Q: Which surface does this nanobody cover on its target, a DUF6429 domain-containing protein?

Target: MNNDLREKVKELTLILLYLTSWEEELLDMKYRRSWKGYDFGILDELADDDLISSGHRSKSVAITDAGINKAKVLLKKYEIEVN

Starting nanobody: QVQLVESGGGLVQAGGSLRLSCAASGNISSIRVMGWYRQTPGSQRELVATIGILGGRAAGNTNYVDSVKGRFTISGDNAKNTVYLQMSSLKPEDTAVYYCNLEQRNLGSGSTYDYWGQGTQVTVSS

This is the structural model for those sequences.
Amino acid sequence: MNNDLREKVKELTLILLYLTSWEEELLDMKYRRSWKGYDFGILDELADDDLISSGHRSKSVAITDAGINKAKVLLKKYEIEVN
Amino acid sequence: QVQLVESGGGLVQAGGSLRLSCAASGNISSIRVMGWYRQTPGSQRELVATIGILGGRAAGNTNYVDSVKGRFTISGDNAKNTVYLQMSSLKPEDTAVYYCNLEQRNLGSGSTYDYWGQGTQVTVSS
């Protein structure tokens, strides 16, 4: 997979994580989680970029504030309307 | 386990300032809420301020009790797993034992865990 295609896969993966996410709450903090249903190498890169956060042996990730903001920008880039 | 080490309490005159610190160590989750509670004898602990932390950033989901809004500021330094409470325009009614709290979600187990510091005395003289 070339670098340009890999970057598109990372972008689309973040979009999918966001679109399939659910909301949880810890005290007054609301945050979104999503299942690890994608390539672990891609997920590791998204985590390295602080777009998601993953726990040891967790089946899910949390999407960071930066990850949420990036996903919304990417939805516009890929012309995906959500309401 | 998680350990919380508090510092910065003491005696201060009304109108003065103090900065409380709470350093967390041990098995810290990326999903956590840290904050400060205070207690006077014979009363329940009262929430003072909290900050939500998600991932590598101090997220800034802050909450304050009404009586401290505009006077107290909670902030975080995620590189040090530390939160601060900057207390300004202190009043005698702010006198209390201040406790650091960390509540976190373990992503693997899904369980929520709750940790407390030893408490630090803040005394505001009139």

A: It covers strands and loops, including a hydrophobic patch of target L26, L27, M29 and Y31 and a polar stretch around target D50 and S53. Numbering is sequential along each chain. All structures and binding outcomes here are predicted rather than measured.

Q: With the starting design as the reference, what do the binder substitutions G55F and R105M do?

A: The predicted effect is negative. In CDR3, R105 forms a salt bridge with target E24 and hydrogen bonds to target Y31 and the E25 backbone, which methionine cannot reproduce. G55 in CDR2 only grazes the target. The mutant cannot be placed reliably, and either change could be responsible.

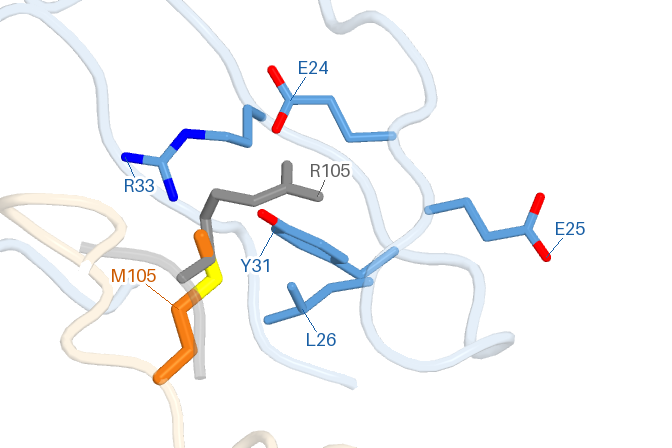
R105M beside target E24, E25 and Y31, with the old side chain gray, the new one orange and target residues blue. These views use one predicted model apiece and draw its polar contacts as dashes; the text goes by what most predictions agree on, which may be fewer bonds.

Q: What about L54N with G55H?

A: This mutant scores below the reference. Its placement is uncertain, but L54 normally rests against target Y31 and T64, where polar asparagine may be a poor replacement.

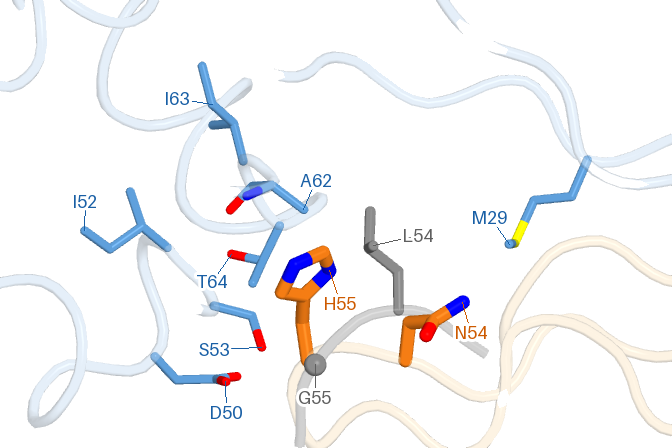
L54N and G55H, overlaid on the earlier pose, near target D50, S53 and T64.

Q: And V33F, L54M and L107E?

A: The mutant is expected to be a weaker binder, with no dependable pose. In the reference, V33 of CDR1 nestles against target L26, L27 and M29, while L107 lies against target R33 and S54. Phenylalanine might crowd the first site, though its effect is not isolated.

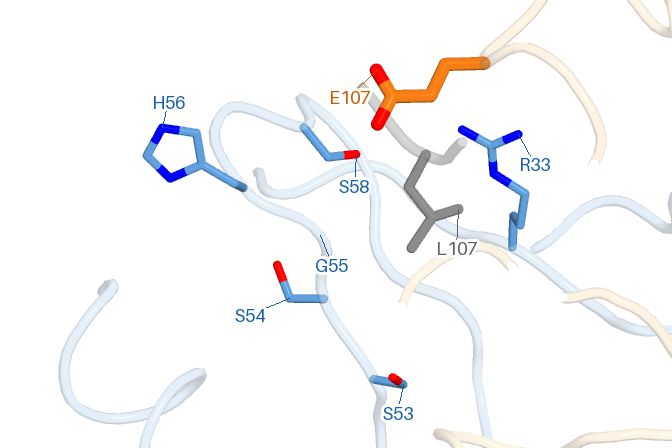
L107E, overlaid on the earlier pose, near target R33, S54 and S58.

Q: How do G52L, L54I and Y113E fare?

A: The modelled interface improves, and this mutant becomes the reference. G52 hardly reaches target M29, whereas leucine meets both M29 and Y31, plausibly burying more hydrophobic surface. I54 keeps target Y31 but loses T64, and binder N63 loses its hydrogen bond to target D28. Position 113 has no consistent contact before or after.

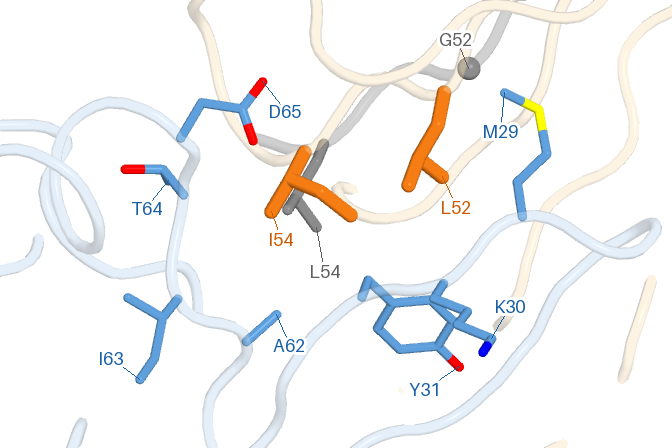
G52L and L54I beside target M29, Y31 and T64.

Q: What happens with S30K, V33G and G55A?

A: The predicted effect is strongly negative, and the binding position becomes unclear. Glycine removes the valine side chain from the hydrophobic patch, and lysine replaces a serine that hydrogen bonds to target S53. Either loss could matter, as could the added methyl at binder position 55.

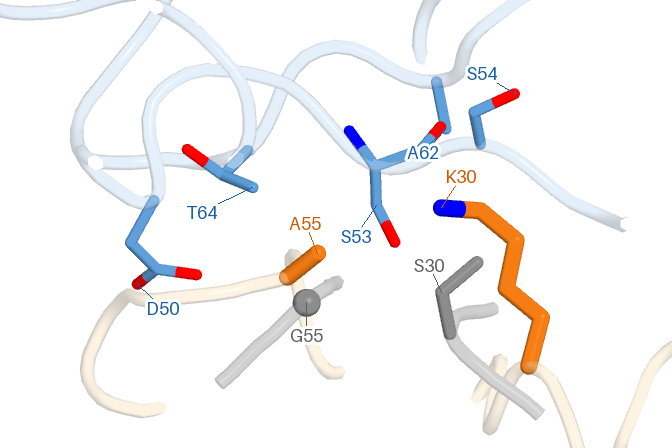
S30K and G55A, overlaid on the earlier pose, near target D50, S53 and S54.

Q: And S30H with T50K?

A: This mutant scores above the reference and replaces it. H30 keeps the hydrogen bond to target S53, lies along S53, S54 and G55, and bonds to the G55 backbone. Where T50 only brushes target M29, the longer lysine rests on it and hydrogen bonds to the target L27 backbone. These gains apparently outweigh binder R105 losing its bond to target Y31 and L107 leaving target S54.

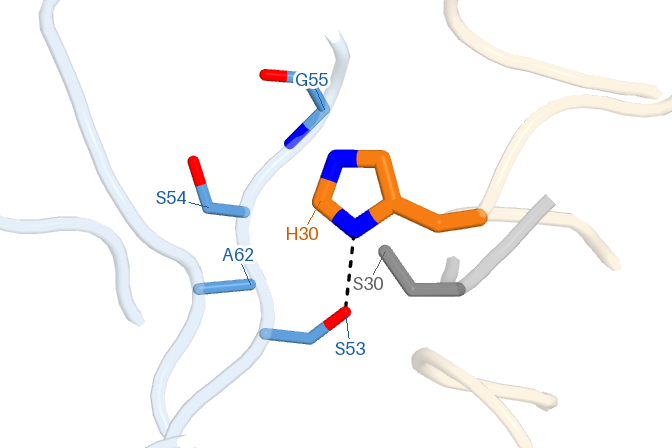
S30H beside target S53, S54 and G55.

Q: What do I51F, L52W and A59K do?

A: The mutant is expected to be a much weaker binder, and no trustworthy complex emerges. Tryptophan may be too large for the place L52 occupies against target M29 and Y31. Binder I51 and A59 have little or no contact to lose, but changing them could disturb CDR2.

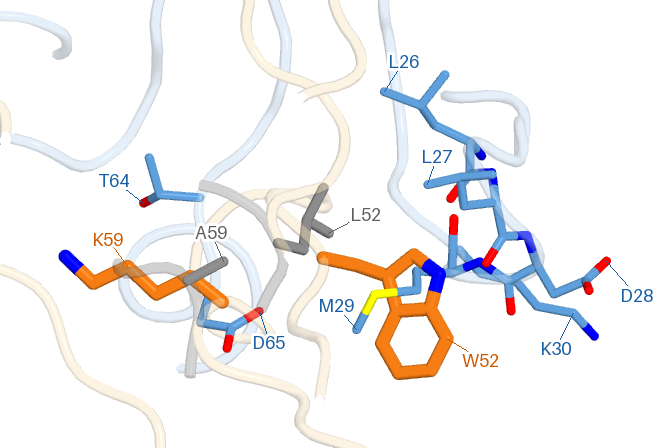
L52W and A59K, overlaid on the earlier pose, near target M29, K30 and D65.

Q: How about L52F with I54V?

A: It scores far below the reference, without a reliable pose. Both original side chains touch target Y31, so enlarging one while shortening the other may spoil their shared fit, even though both stay hydrophobic.

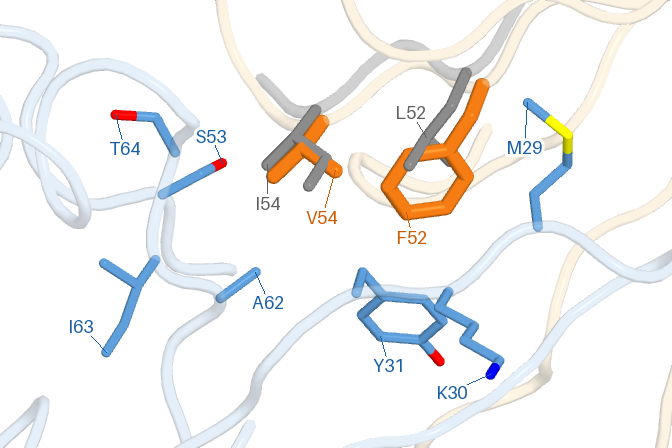
L52F and I54V near target M29 and Y31.

Q: And V33R with I51L?

A: The predicted effect is large and negative. The mutant's placement is unresolved, but arginine would bring a long, charged side chain to target L26, L27 and M29. That seems a likelier cause than the conservative change at binder position 51, which only skims target M29.

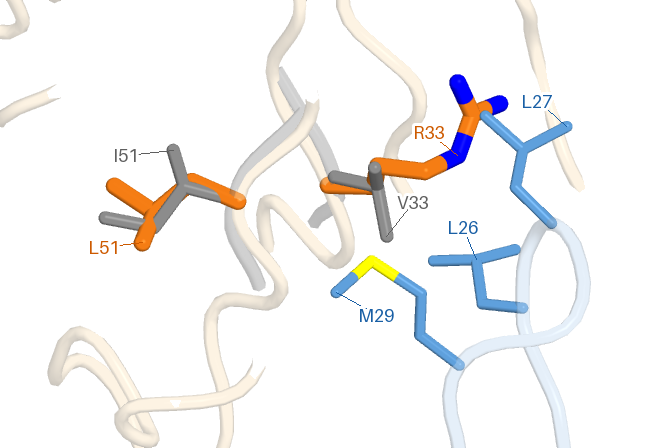
V33R and I51L, overlaid on the earlier pose, near target L26, L27 and M29.

Q: What comes of R57S and A59G?

A: The mutant is expected to be a stronger binder and is the new reference. Serine trades arginine's salt bridge and packing with target D50 for a hydrogen bond. G59 approaches target D65, and the backbone of binder G60 gains a hydrogen bond to it. Smaller residues may let the loop settle closer.

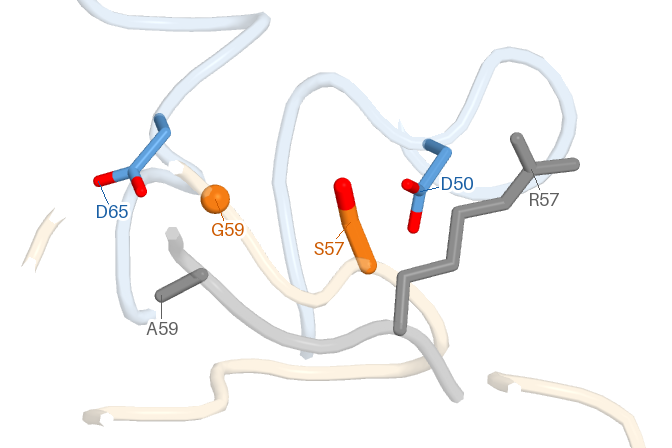
R57S and A59G beside target D50 and D65.

Q: What about R32G with Q104E?

A: The modelled interface deteriorates. Both positions only graze target L26 before and after, so their own contacts do not explain it. Elsewhere, binder R105 and L107 gain contacts, but H30 loses part of its hold on target S53 and G55, and I54 leaves target Y31, suggesting an indirect shift.

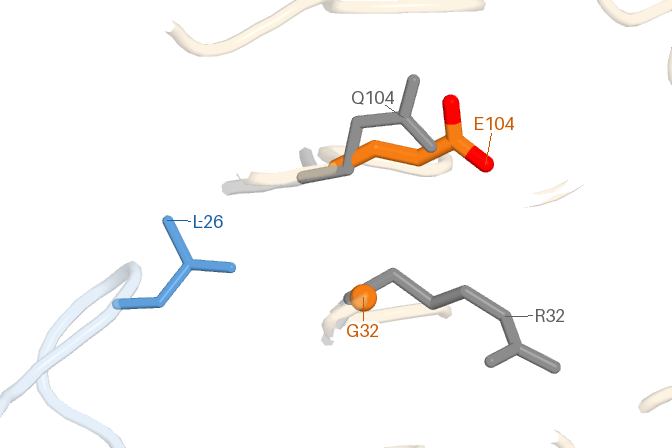
R32G and Q104E beside target L26.

Q: And H30Y with I51R?

A: This mutant scores below the reference. Tyrosine still covers target S53, S54 and G55 but lacks histidine's hydrogen bonds, which suggests that a ring alone is not enough. R51 stays marginal to target M29, while binder I54 loses contact with target T64.

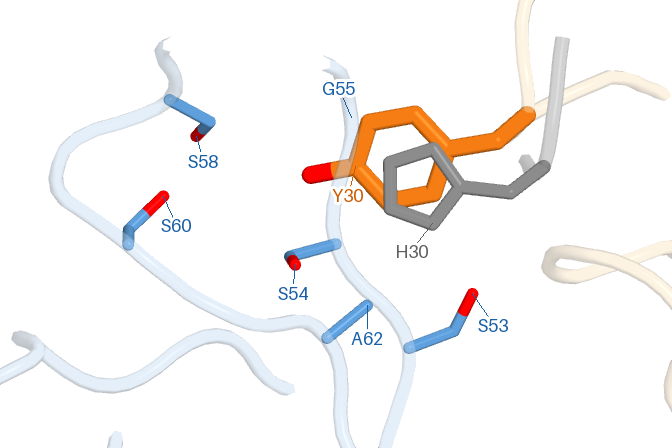
H30Y beside target S53, S54 and G55.

Q: How do K50Y and L52Y fare?

A: The predicted effect is strongly negative, with no convincing bound arrangement. K50 and L52 both lean on target M29, where a pair of rigid rings may not fit. Lysine's bond to the target L27 backbone is also given up.

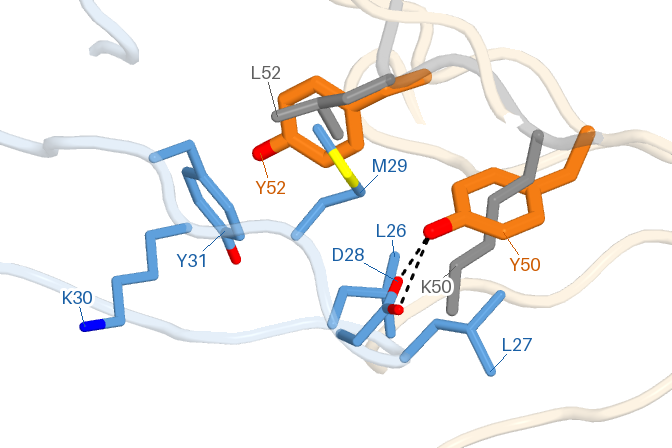
K50Y and L52Y near target L27, M29 and Y31.

Q: What do V33P and S57D do?

A: The modelled interface deteriorates sharply. Proline keeps target L26 and L27 but misses M29. D57 bonds to target D50 through its backbone, and the neighboring negative charges may repel. Binder H30 also loses its bond to target S53, and E103 its contact with target L26.

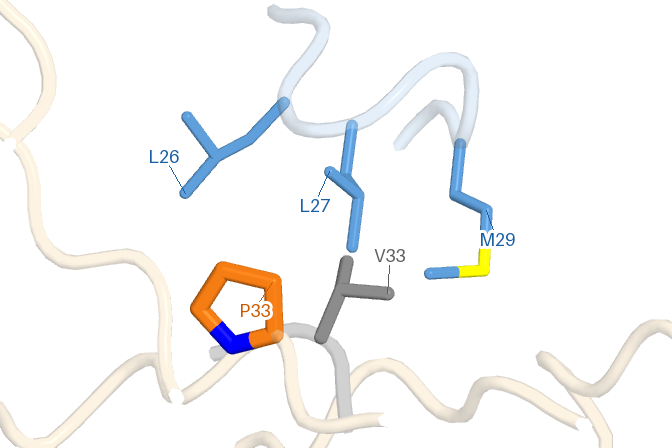
V33P beside target L26, L27 and M29.

Q: And I54W with T112K?

A: The mutant is expected to be a far weaker binder. Tryptophan keeps target Y31 and T64 and exchanges A62 for S53, while K112 reaches target L26. Other contacts appear too, but the hydrogen bonds from binder H30 to target S53 and from G60 to target D65 vanish. The added bulk may displace more useful interactions.

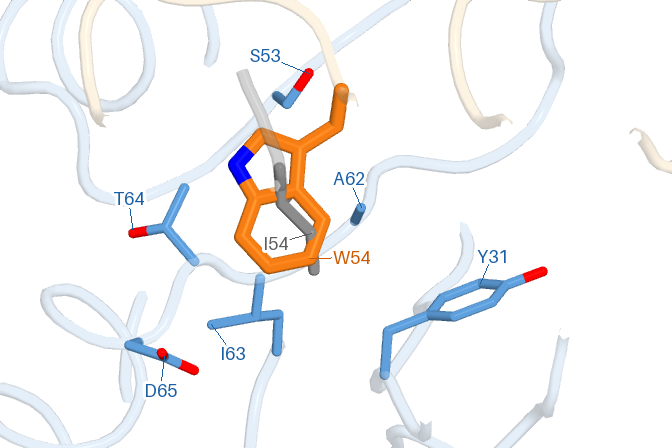
I54W beside target Y31, S53 and T64.

Q: What about E103V with L107R?

A: The predicted effect is positive, making this the reference. Valine touches target L26 and L27 as glutamate does, probably without the cost of holding a charge against leucines. Position 107 moves from target R33 to H56, and binder I54 loses target A62. Neither substitution can be credited alone.

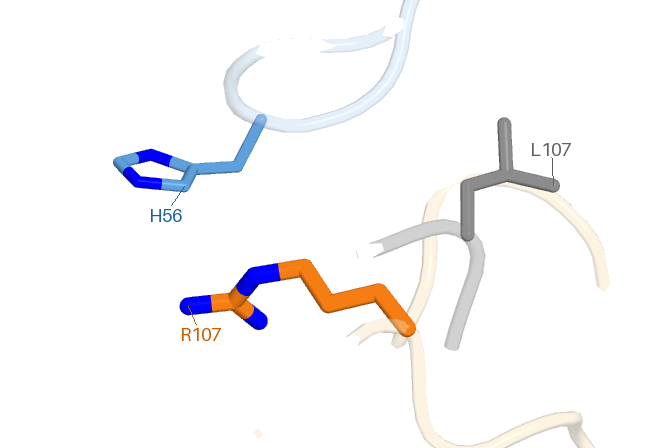
L107R beside target H56, with the old binder overlaid on the new pose.

Q: And I54A with G56P?

A: It scores far below the reference. Alanine loses isoleucine's packing against target Y31 and T64. Proline, which has no backbone NH, touches target D50 but loses glycine's backbone hydrogen bond to it. Binder H30 and G60 also lose their bonds to target S53 and D65, respectively.

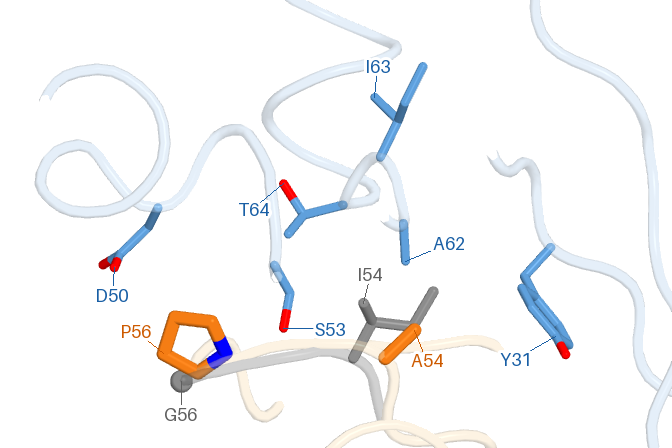
I54A and G56P near target Y31, D50 and T64.

Q: Which design is best overall?

A: The one carrying S30H, T50K, G52L, L54I, R57S, A59G, E103V, L107R and Y113E. It has a confidently modelled interface and is expected to be a much stronger binder than the start.

Its sequence: QVQLVESGGGLVQAGGSLRLSCAASGNISHIRVMGWYRQTPGSQRELVAKILIIGGSAGGNTNYVDSVKGRFTISGDNAKNTVYLQMSSLKPEDTAVYYCNLVQRNRGSGSTEDYWGQGTQVTVSS

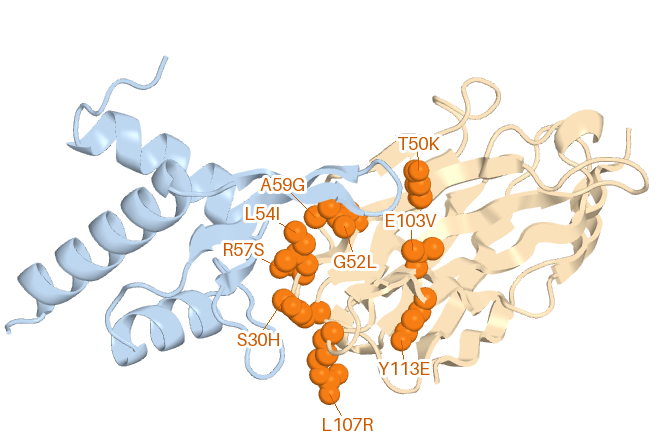
The final complex, with the target pale blue, the binder pale orange and side chains that differ from the start as orange spheres.

Q: So what does this target want from a binder?

A: The predictions favor medium-sized aliphatic side chains on its hydrophobic patch: binder V33 and V103 against target L26 and L27, and binder I31, L52 and I54 around target Y31. Binder K50 suits the edge, joining V33 and L52 on target M29 while bonding to the target backbone.

Around that patch, they favor hydrogen bonds: histidine at binder position 30 for target S53 and G55, R105 for the target E25 backbone, and small residues at 56, 57 and 60 for target D50 and D65.

They disfavor aromatics at binder positions 50, 52 and 54, shortening I54, replacing V33 or G55, and proline at 56. Because the substitutions come in groups, each of these preferences remains an inference.